# Reading a minibinder interface on a PiggyBac-related protein

The target was a PiggyBac transposable element-derived protein domain-containing protein from Bacillales, possibly just one domain of it. The starting design was an 88-residue helical minibinder. All the complexes here were modeled, and all binding outcomes were predicted from those models rather than measured.

Target sequence: MNTIPQSIIQSKYLMGTLNLFLKHHKLRRYCSNQYIDVVNETINVSALKRISRPWSKSEKFMLALALHLYNESNKVNLSDMDCLDDVNKRLAFEAIHLRFQ

Starting binder: QEAYRKGLKKILKLIFKLVNASEEEFVEVKEELSEAIDEMLKELKESGNEELYSHVDMLREIFEFNVGNRKLEKKEEKEEEEEEEEKN

Computed backbone of the complex, before any changes:
């Protein structure tokens, strides 16, 4: 019982995770069925982690945050927020607020 | 709940299509997406489902963000291309 299947269509996950994917300049490039399967209501975490290997620290953190808000087993280190510029910091706080409001 | 879920999937598919749309596709997808959002908001308001209404209203905000951001990105791309051509 410690793992309940998550769906991106559930409203609280929609609020945080998809807000990041649809607004962040890099994550927006991956709003397609290969990475986010709207029909099956899943996110291809392994594919996203694989494609993100060469990304900047900031971009990797934003992906990790989006995945954490979708599935709590994907952990983030909040001290990594120090690498975010003002725009991405605001996006990160917005997504957290939407997810937990 | 199943009707809401189907409507939400339709809206999400259209948002993904909007983000990936060519210049020719954008206007048609924007109009189709706007109609789908407005219809769902109307149905949720009439049913009194305030929680789901607020969630679909957030999708409307994301839609408007992407419409505005796309116009800004296209303007910036045009200016960069013109500057490069002038330097050449």
């Amino acid at each position: 019982m410690n793992t309940i299947p998550q769906s991106i269509i559930q409203s609280k996950y929609l609020m945080g995770t998809l807000n990041l994917f649809l607004k962040h300049h890099k994550l927006r490039r991956y709003c397609s069925n290969q990475y986010i399967d709207v029909v099956n209501e899943t996110i291809n975490v392994s594919a996203l982690k694989r494609i993100s290997r060469p990304w900047s620290k900031s971009e990797k953190f934003m992906l990790a945050l989006a995945l954490h808000l979708y599935n709590e087993s994907n952990k983030v280190n909040l001290s990594d927020m120090d690498c975010l510029d003002d725009v991405n910091k605001r996006l990160a706080f917005e997504a957290i607020h939407l997810r937990f409001q | 709940q199943e009707a809401y879920r189907k409507g939400l999937k339709k809206i999400l598919k259209l948002i993904f299509k909007l983000v990936n749309a060519s210049e020719e596709e954008f206007v048609e997808v924007k109009e189709e997406l706007s109609e789908a959002i407005d219809e769902m908001l109307k149905e949720l308001k009439e049913s009194g489902n305030e929680e789901l209404y607020s969630h679909v209203d957030m999708l409307r905000e994301i839609f408007e963000f992407n419409v505005g951001n796309r116009k800004l990105e296209k303007k910036e791309e045009k200016e960069e291309e013109e500057e490069e051509e002038e330097k050449n």

The binder met the target with its first and third helices. On helix 1, L8, L12, I15 and F16 covered a nonpolar surface that included target I9, L18, L22, I36 and V38, while R5 and K9 paired with target E41. On helix 3, M58 and I62 lay against target M15, N19, L22 and L98. Binder E61 and F65 met target K23, and binder E73 paired with target R28.

Each variant carried one or more swaps in the binder and was compared with the reference, the best design up to that point.

## The two contact helices

The first variant changed L to E at position 59 and E to G at position 73. L59 had no steady target contact, and E73 formed a salt bridge with target R28. Predicted binding was far worse than that of the reference. The variant could not be placed on the target with confidence. A charge near a nonpolar surface and a helix-weakening glycine were both plausible causes, but they were not separated.

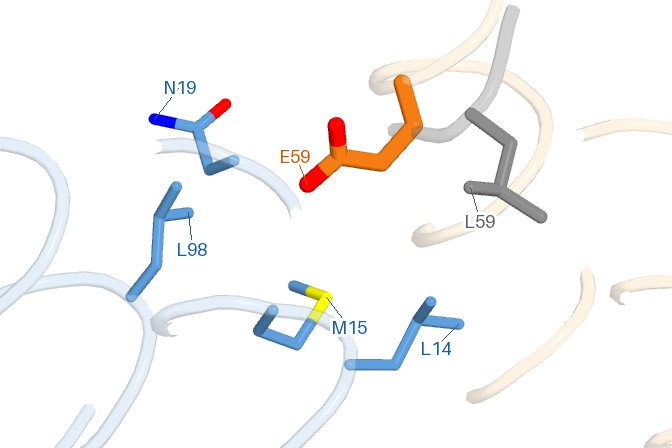
L to E at position 59, laid onto the earlier design's pose near target L14, M15, N19 and L98, with the old side chain gray, the new one orange and target residues blue. The close-ups each come from a single predicted structure, whose polar contacts are dashed; only those that persist from model to model count as bonds in the text.

Next came F to Y at position 16, where the ring rested on target L22, C31, I36 and V38. The model gave impaired binding. Tyrosine made a hydrogen bond to the target I36 backbone and touched S32, but left L22. The added hydroxyl probably drew the ring away from nonpolar packing that was worth more than the new bond.

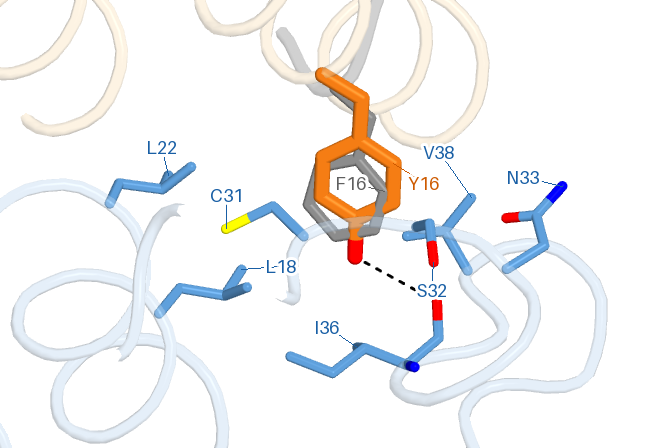
F to Y at position 16, with target L18, L22, C31, I36 and V38.

E to D at position 61 shortened a side chain that paired with target K23 and sat near the like charge of target E94. Predicted binding was flat against the reference. Aspartate kept both relationships, perhaps because the flexible lysine could reach either acid.

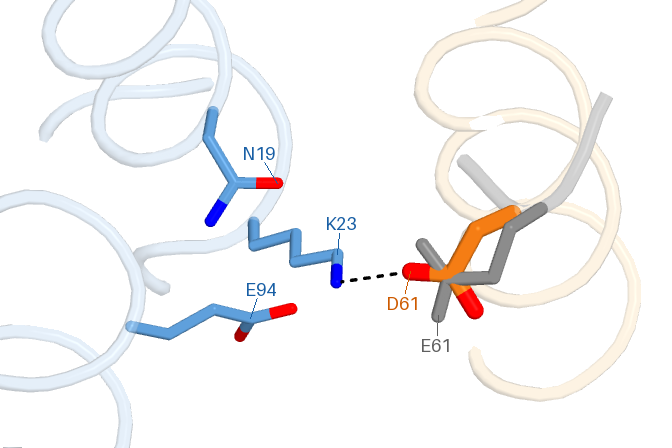
E to D at position 61, with target N19, K23 and E94.

Another variant combined R to L at position 5 with F to T at position 65. R5 had a hydrogen bond to target S7 and a salt bridge to E41, while F65 lay against target K23. Binding was predicted to be worse than the reference's. Leucine touched target S7 and Q10, threonine found no steady partner, and the binder shifted, breaking the bridge from its E61 to target K23. Either swap could have contributed.

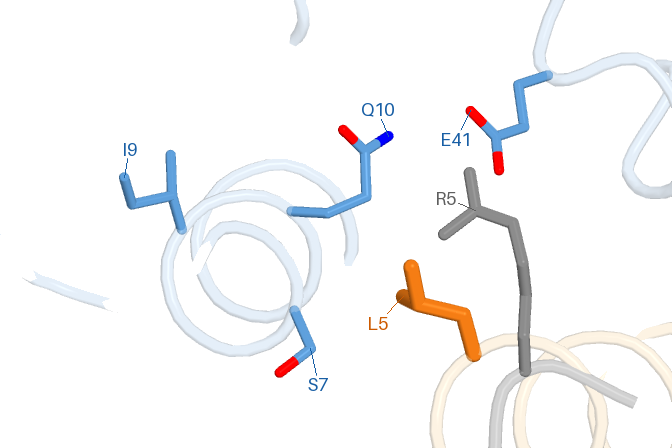
R to L at position 5, with target S7, I9, Q10 and E41.

## The nonpolar face of helix 1

Three swaps arrived together: L to A at position 8, L to I at position 12 and E to D at position 86. Both leucines touched target I9, L12 also reached target L18 and V38, and E86 had no steady contact. The model returned improved binding, and this variant became the reference.

A8 still touched target I9, I12 traded I9 for target I8 while keeping L18 and V38, and D86 remained unengaged. Binder Y4 gained target I9, and F16 gained target L18. Less bulk may have let the helix settle more snugly, although no single swap could be credited.

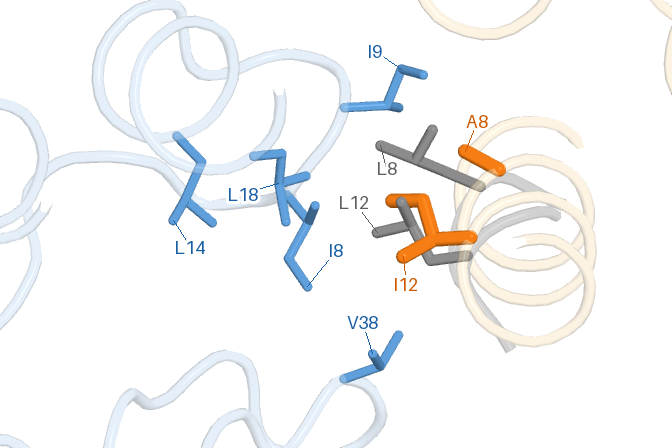
L to I at position 12 and L to A at position 8, with target I8, I9, L18 and V38.

## Around target V38, Q10 and K23

K to M at position 13 was paired with F to M at position 65. The old residues leaned on target V38 and K23, respectively. Modeled binding fell far below the reference. Each methionine kept its predecessor's partner, but binder E61 lost its bridge to target K23, I62 lost target N19, and N66 lost its hydrogen bond to the target L22 backbone. These losses clustered near position 65, hinting that the rigid ring had supported its neighbors.

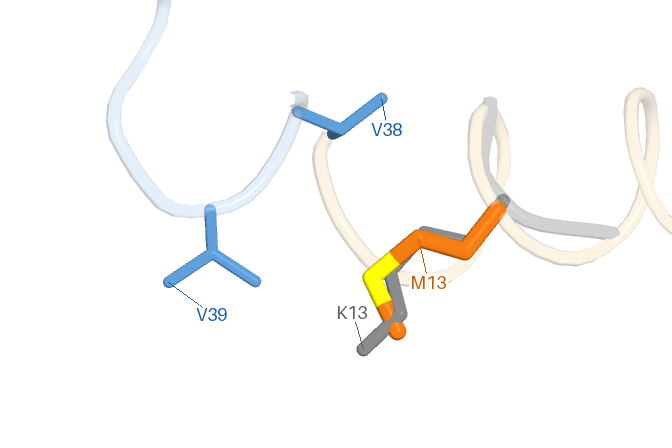
K to M at position 13, with target V38 and V39.

L to R at position 52 replaced a leucine that, in this reference, touched target Q10. Predicted binding was far worse. Arginine made no steady contact, and binder Y4 and I62 lost their hold on target I9 and N19. A long, charged side chain may have disturbed how the helices sat together.

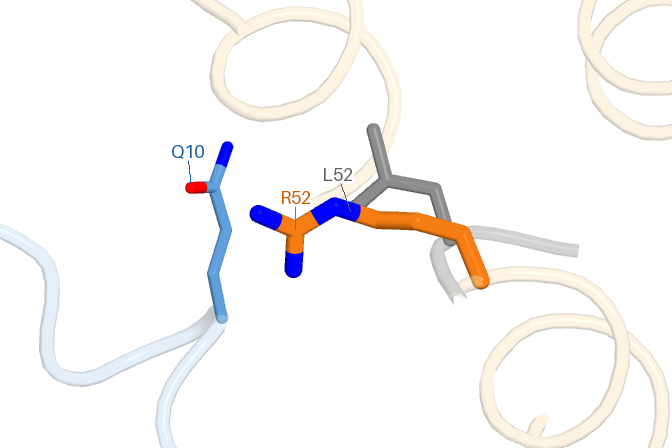
L to R at position 52, with target Q10.

F to V at position 65 changed only the residue lying against target K23. The model indicated severely impaired binding. Valine had no steady target contact, and the bridge from binder E61 to K23 disappeared. With the position isolated, a reasonable inference was that the broad ring covered the lysine's hydrocarbon stem and helped hold its charged tip near the acid.

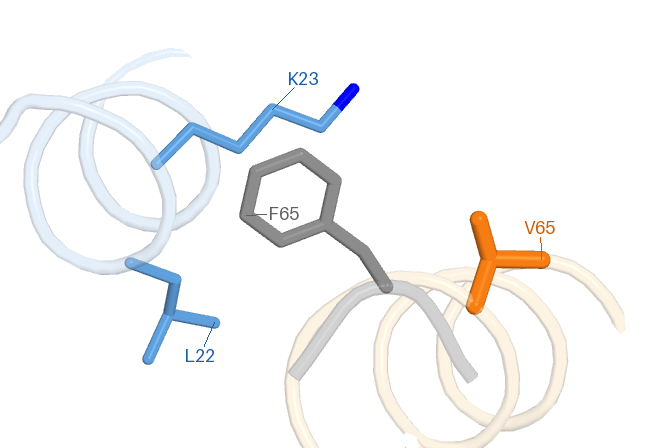
F to V at position 65, with target L22 and K23.

The following variant made A to R at position 8 and K to S at position 13, whose old residues touched target I9 and V38. Expected binding stayed about level, and the reference was kept. R8 bonded to the target S7 backbone, touched S11 and L14, and paired with E41. However, binder K9 lost its own bridge to E41, and S13 only grazed target V38. Gains and losses seemed to cancel.

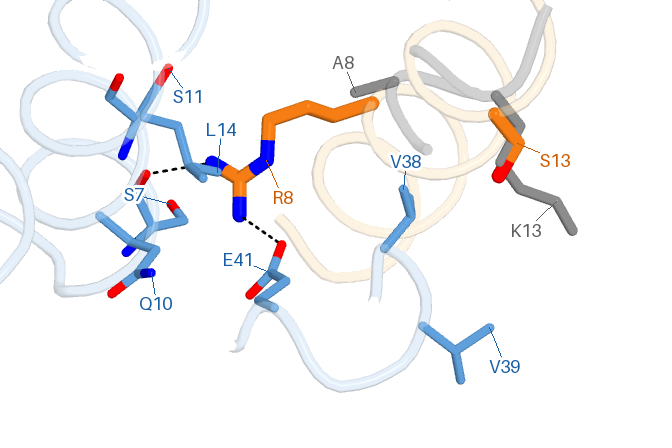
A to R at position 8 and K to S at position 13, with target S7, S11, L14, V38 and E41.

## Near target S7, M15 and L22

R to S at position 5 came with M to N at position 58. By now R5 merely rested on target S7, while M58 touched target M15 and L98. Predicted binding was better than that of the reference, and both swaps were carried forward. S5 made no steady contact, N58 kept both partners, and binder F16 gained target S32. The contacts did not clearly explain the gain or assign it to either swap.

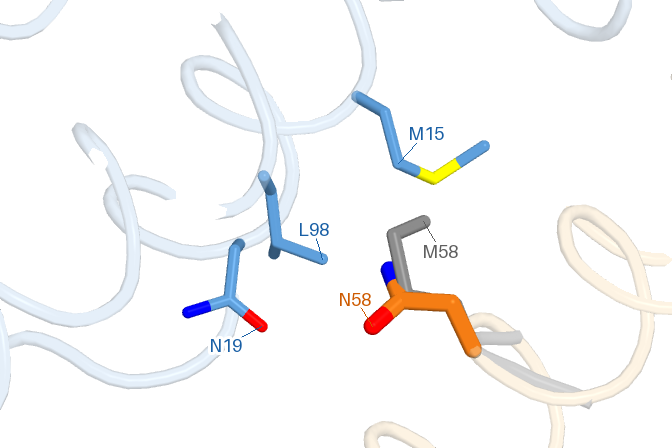
M to N at position 58, with target M15, N19 and L98.

Then came Y to F at position 4, I to L at position 62 and E to Q at position 73. In this reference Y4 had no steady contact, I62 touched target N19 and L22, and E73 only brushed target R28. The model showed essentially unaltered binding, so none was adopted. F4 stayed unengaged, L62 added target K23 and Q73 rested on R28, but binder N66 lost its hydrogen bond to R28. These conservative swaps apparently exchanged contacts of similar worth.

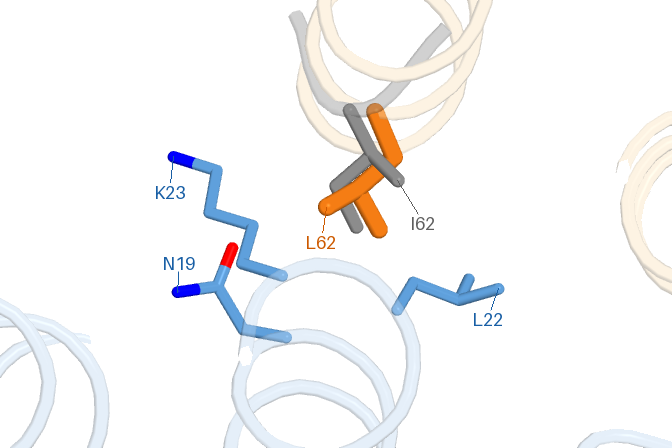
I to L at position 62, with target N19, L22 and K23.

## The region of target K23 and R28

One variant combined E to D at position 61, F to T at position 65 and N to A at position 66. E61 and F65 both engaged target K23, and N66 made hydrogen bonds to target R28 and the L22 backbone. Predicted binding dropped sharply. D61 kept the salt bridge, T65 touched target L22 and K23, and A66 touched L22 without the former hydrogen bonds. On helix 1, K9 lost its hold on target V38 and V39. Removing the ring and the amide plausibly unsettled both helices.

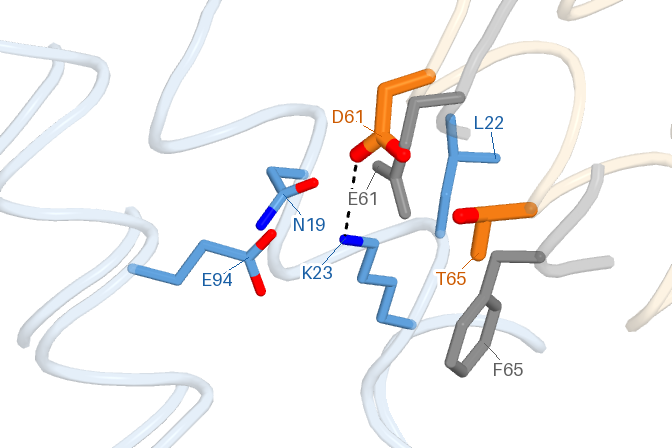
E to D at position 61 and F to T at position 65, with target N19, L22, K23 and E94.

V to T at position 19 was tried with E to Q at position 73. V19 lightly touched target L22 and R28, and E73 grazed R28. Binding was predicted to be far worse than the reference's. T19 rested on R28 and Q73 still grazed it, so the contacts explained little. Because Q73 had appeared in a neutral variant, suspicion fell on the new hydroxyl at position 19, though that swap was not isolated.

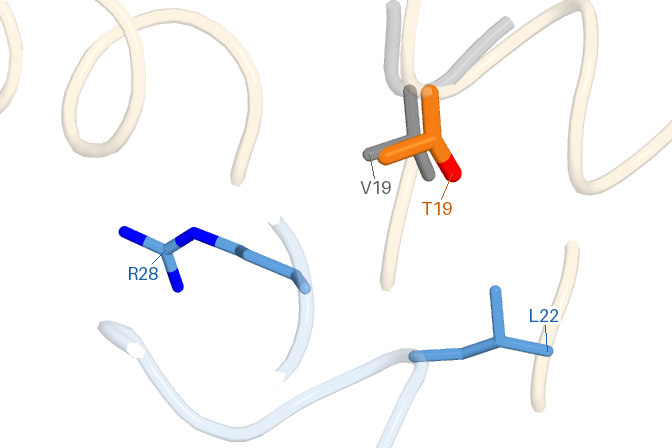
V to T at position 19, with target L22 and R28.

E to I at position 61 and N to T at position 66 replaced the acid paired with target K23 and the amide bonded to target L22 and R28. The model gave heavily impaired binding. I61 and T66 made only glancing contact with K23 and R28, respectively. Isoleucine cannot form a salt bridge and threonine has less reach than asparagine, so the combined loss of polar anchors was the likely cause.

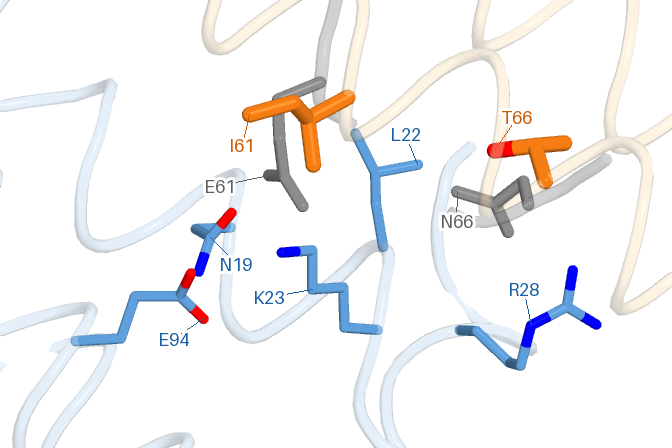
E to I at position 61 and N to T at position 66, with target L22, K23, R28 and E94.

Another combination was V to A at position 19, L to Q at position 52 and F to T at position 65. V19 brushed target L22 and R28, L52 now lacked a steady contact, and F65 covered target K23. Modeled binding was far down against the reference. The backbone of A19 bonded to R28, Q52 found no partner, and T65 hardly reached K23. The binder shifted, pulling its F16 off target L22 and its N58 off target M15 and L98. All three swaps removed nonpolar surface, and any could have loosened the fit.

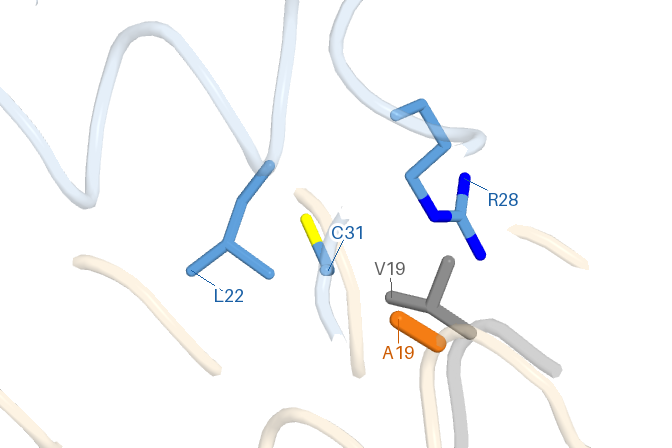
V to A at position 19, with target L22, R28 and C31.

## Target L22 and the length of helix 3

I to L at position 15 altered a side chain resting on target L22. Predicted binding was better, and this variant became the reference. Leucine kept the same partner, so no new contact accounted for the gain. Its shape may have fitted more closely, and leucine also generally favors a helix more than isoleucine does.

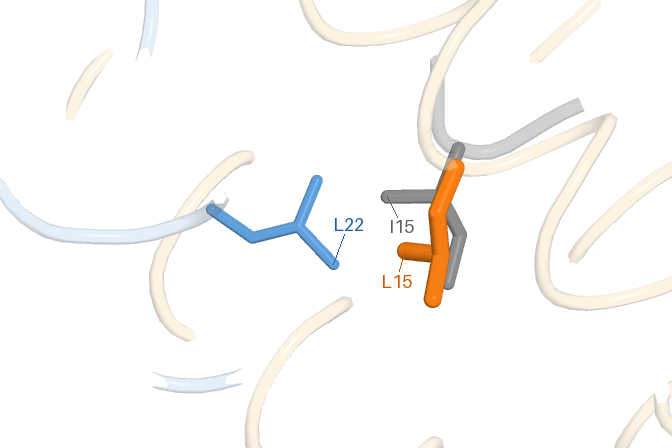
I to L at position 15, with target L22.

E to D at position 61 and F to T at position 65 were then made on this background, replacing the acid and the ring beside target K23. The model returned greatly impaired binding. D61 kept the bridge, but T65 only skimmed K23, and binder N66 lost its bond to the target L22 backbone. New packing by binder I62, N66 and V67 did not make up the difference. Since D61 alone had been neutral earlier, the missing ring was the likelier cause.

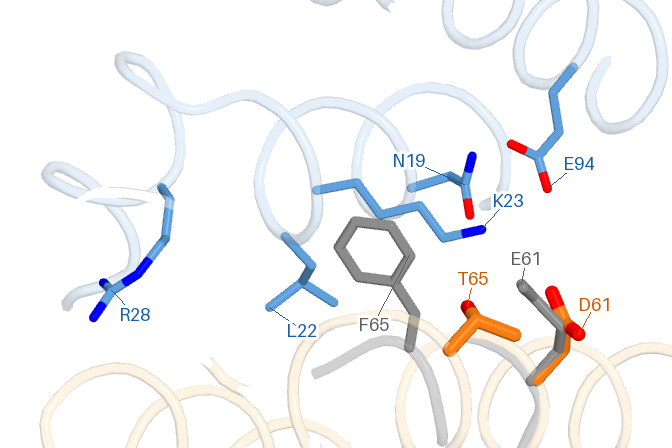
E to D at position 61 and F to T at position 65, with target L22, K23, R28 and E94.

E to P at position 50 changed a residue with no steady target contact. Predicted binding was flat, and the reference stayed. Proline made no contact either. It was probably tolerated because it sat near the start of helix 3, where its missing backbone hydrogen matters little.

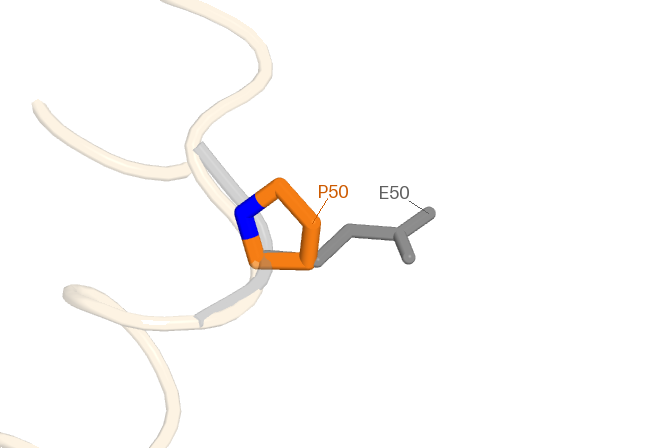
E to P at position 50, with no target residue close enough to be drawn.

## What the target wanted

The best design was the variant that introduced L15. It carried S5, A8, I12, L15, N58 and D86, had a confidently modeled interface, and was predicted to bind far better than the start.

Final binder: QEAYSKGAKKIIKLLFKLVNASEEEFVEVKEELSEAIDEMLKELKESGNEELYSHVDNLREIFEFNVGNRKLEKKEEKEEEEEEEDKN

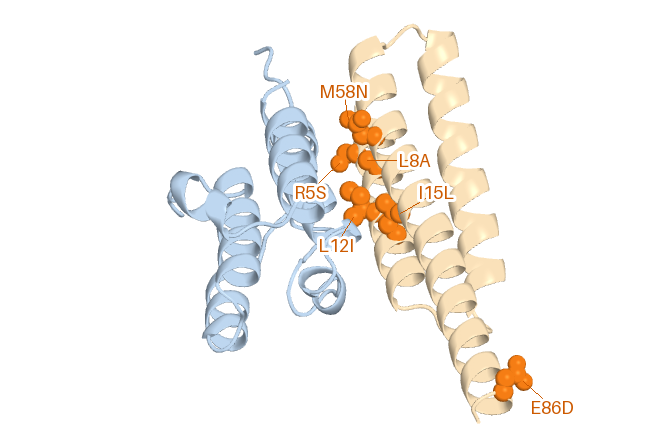
The whole final complex, with the target pale blue, the binder pale orange and side chains that differ from the start as orange spheres.

On binder helix 1, the predictions favored nonpolar side chains over target L18, L22, I36 and V38: leucine rather than isoleucine at 15, and phenylalanine rather than tyrosine at 16. I12 belonged to an improving combination, as did small residues at 5 and 8. Binder K9 paired with target E41, and N20 bonded to the target C31 backbone, though neither was varied.

On helix 3, the predictions most consistently favored F65 against target K23, since every variant that replaced it fared worse. They also supported an acid at 61 to pair with that lysine, an aliphatic residue at 62 over target N19 and L22, and N66 for hydrogen bonds to target L22 and R28. The evidence for these came largely from combined swaps.

The predictions argued against losing the ring at 65, adding a hydroxyl at 16 or placing arginine at 52. More tentatively, they favored keeping binder V19 and L59, which in the final model touched target R28 and M15.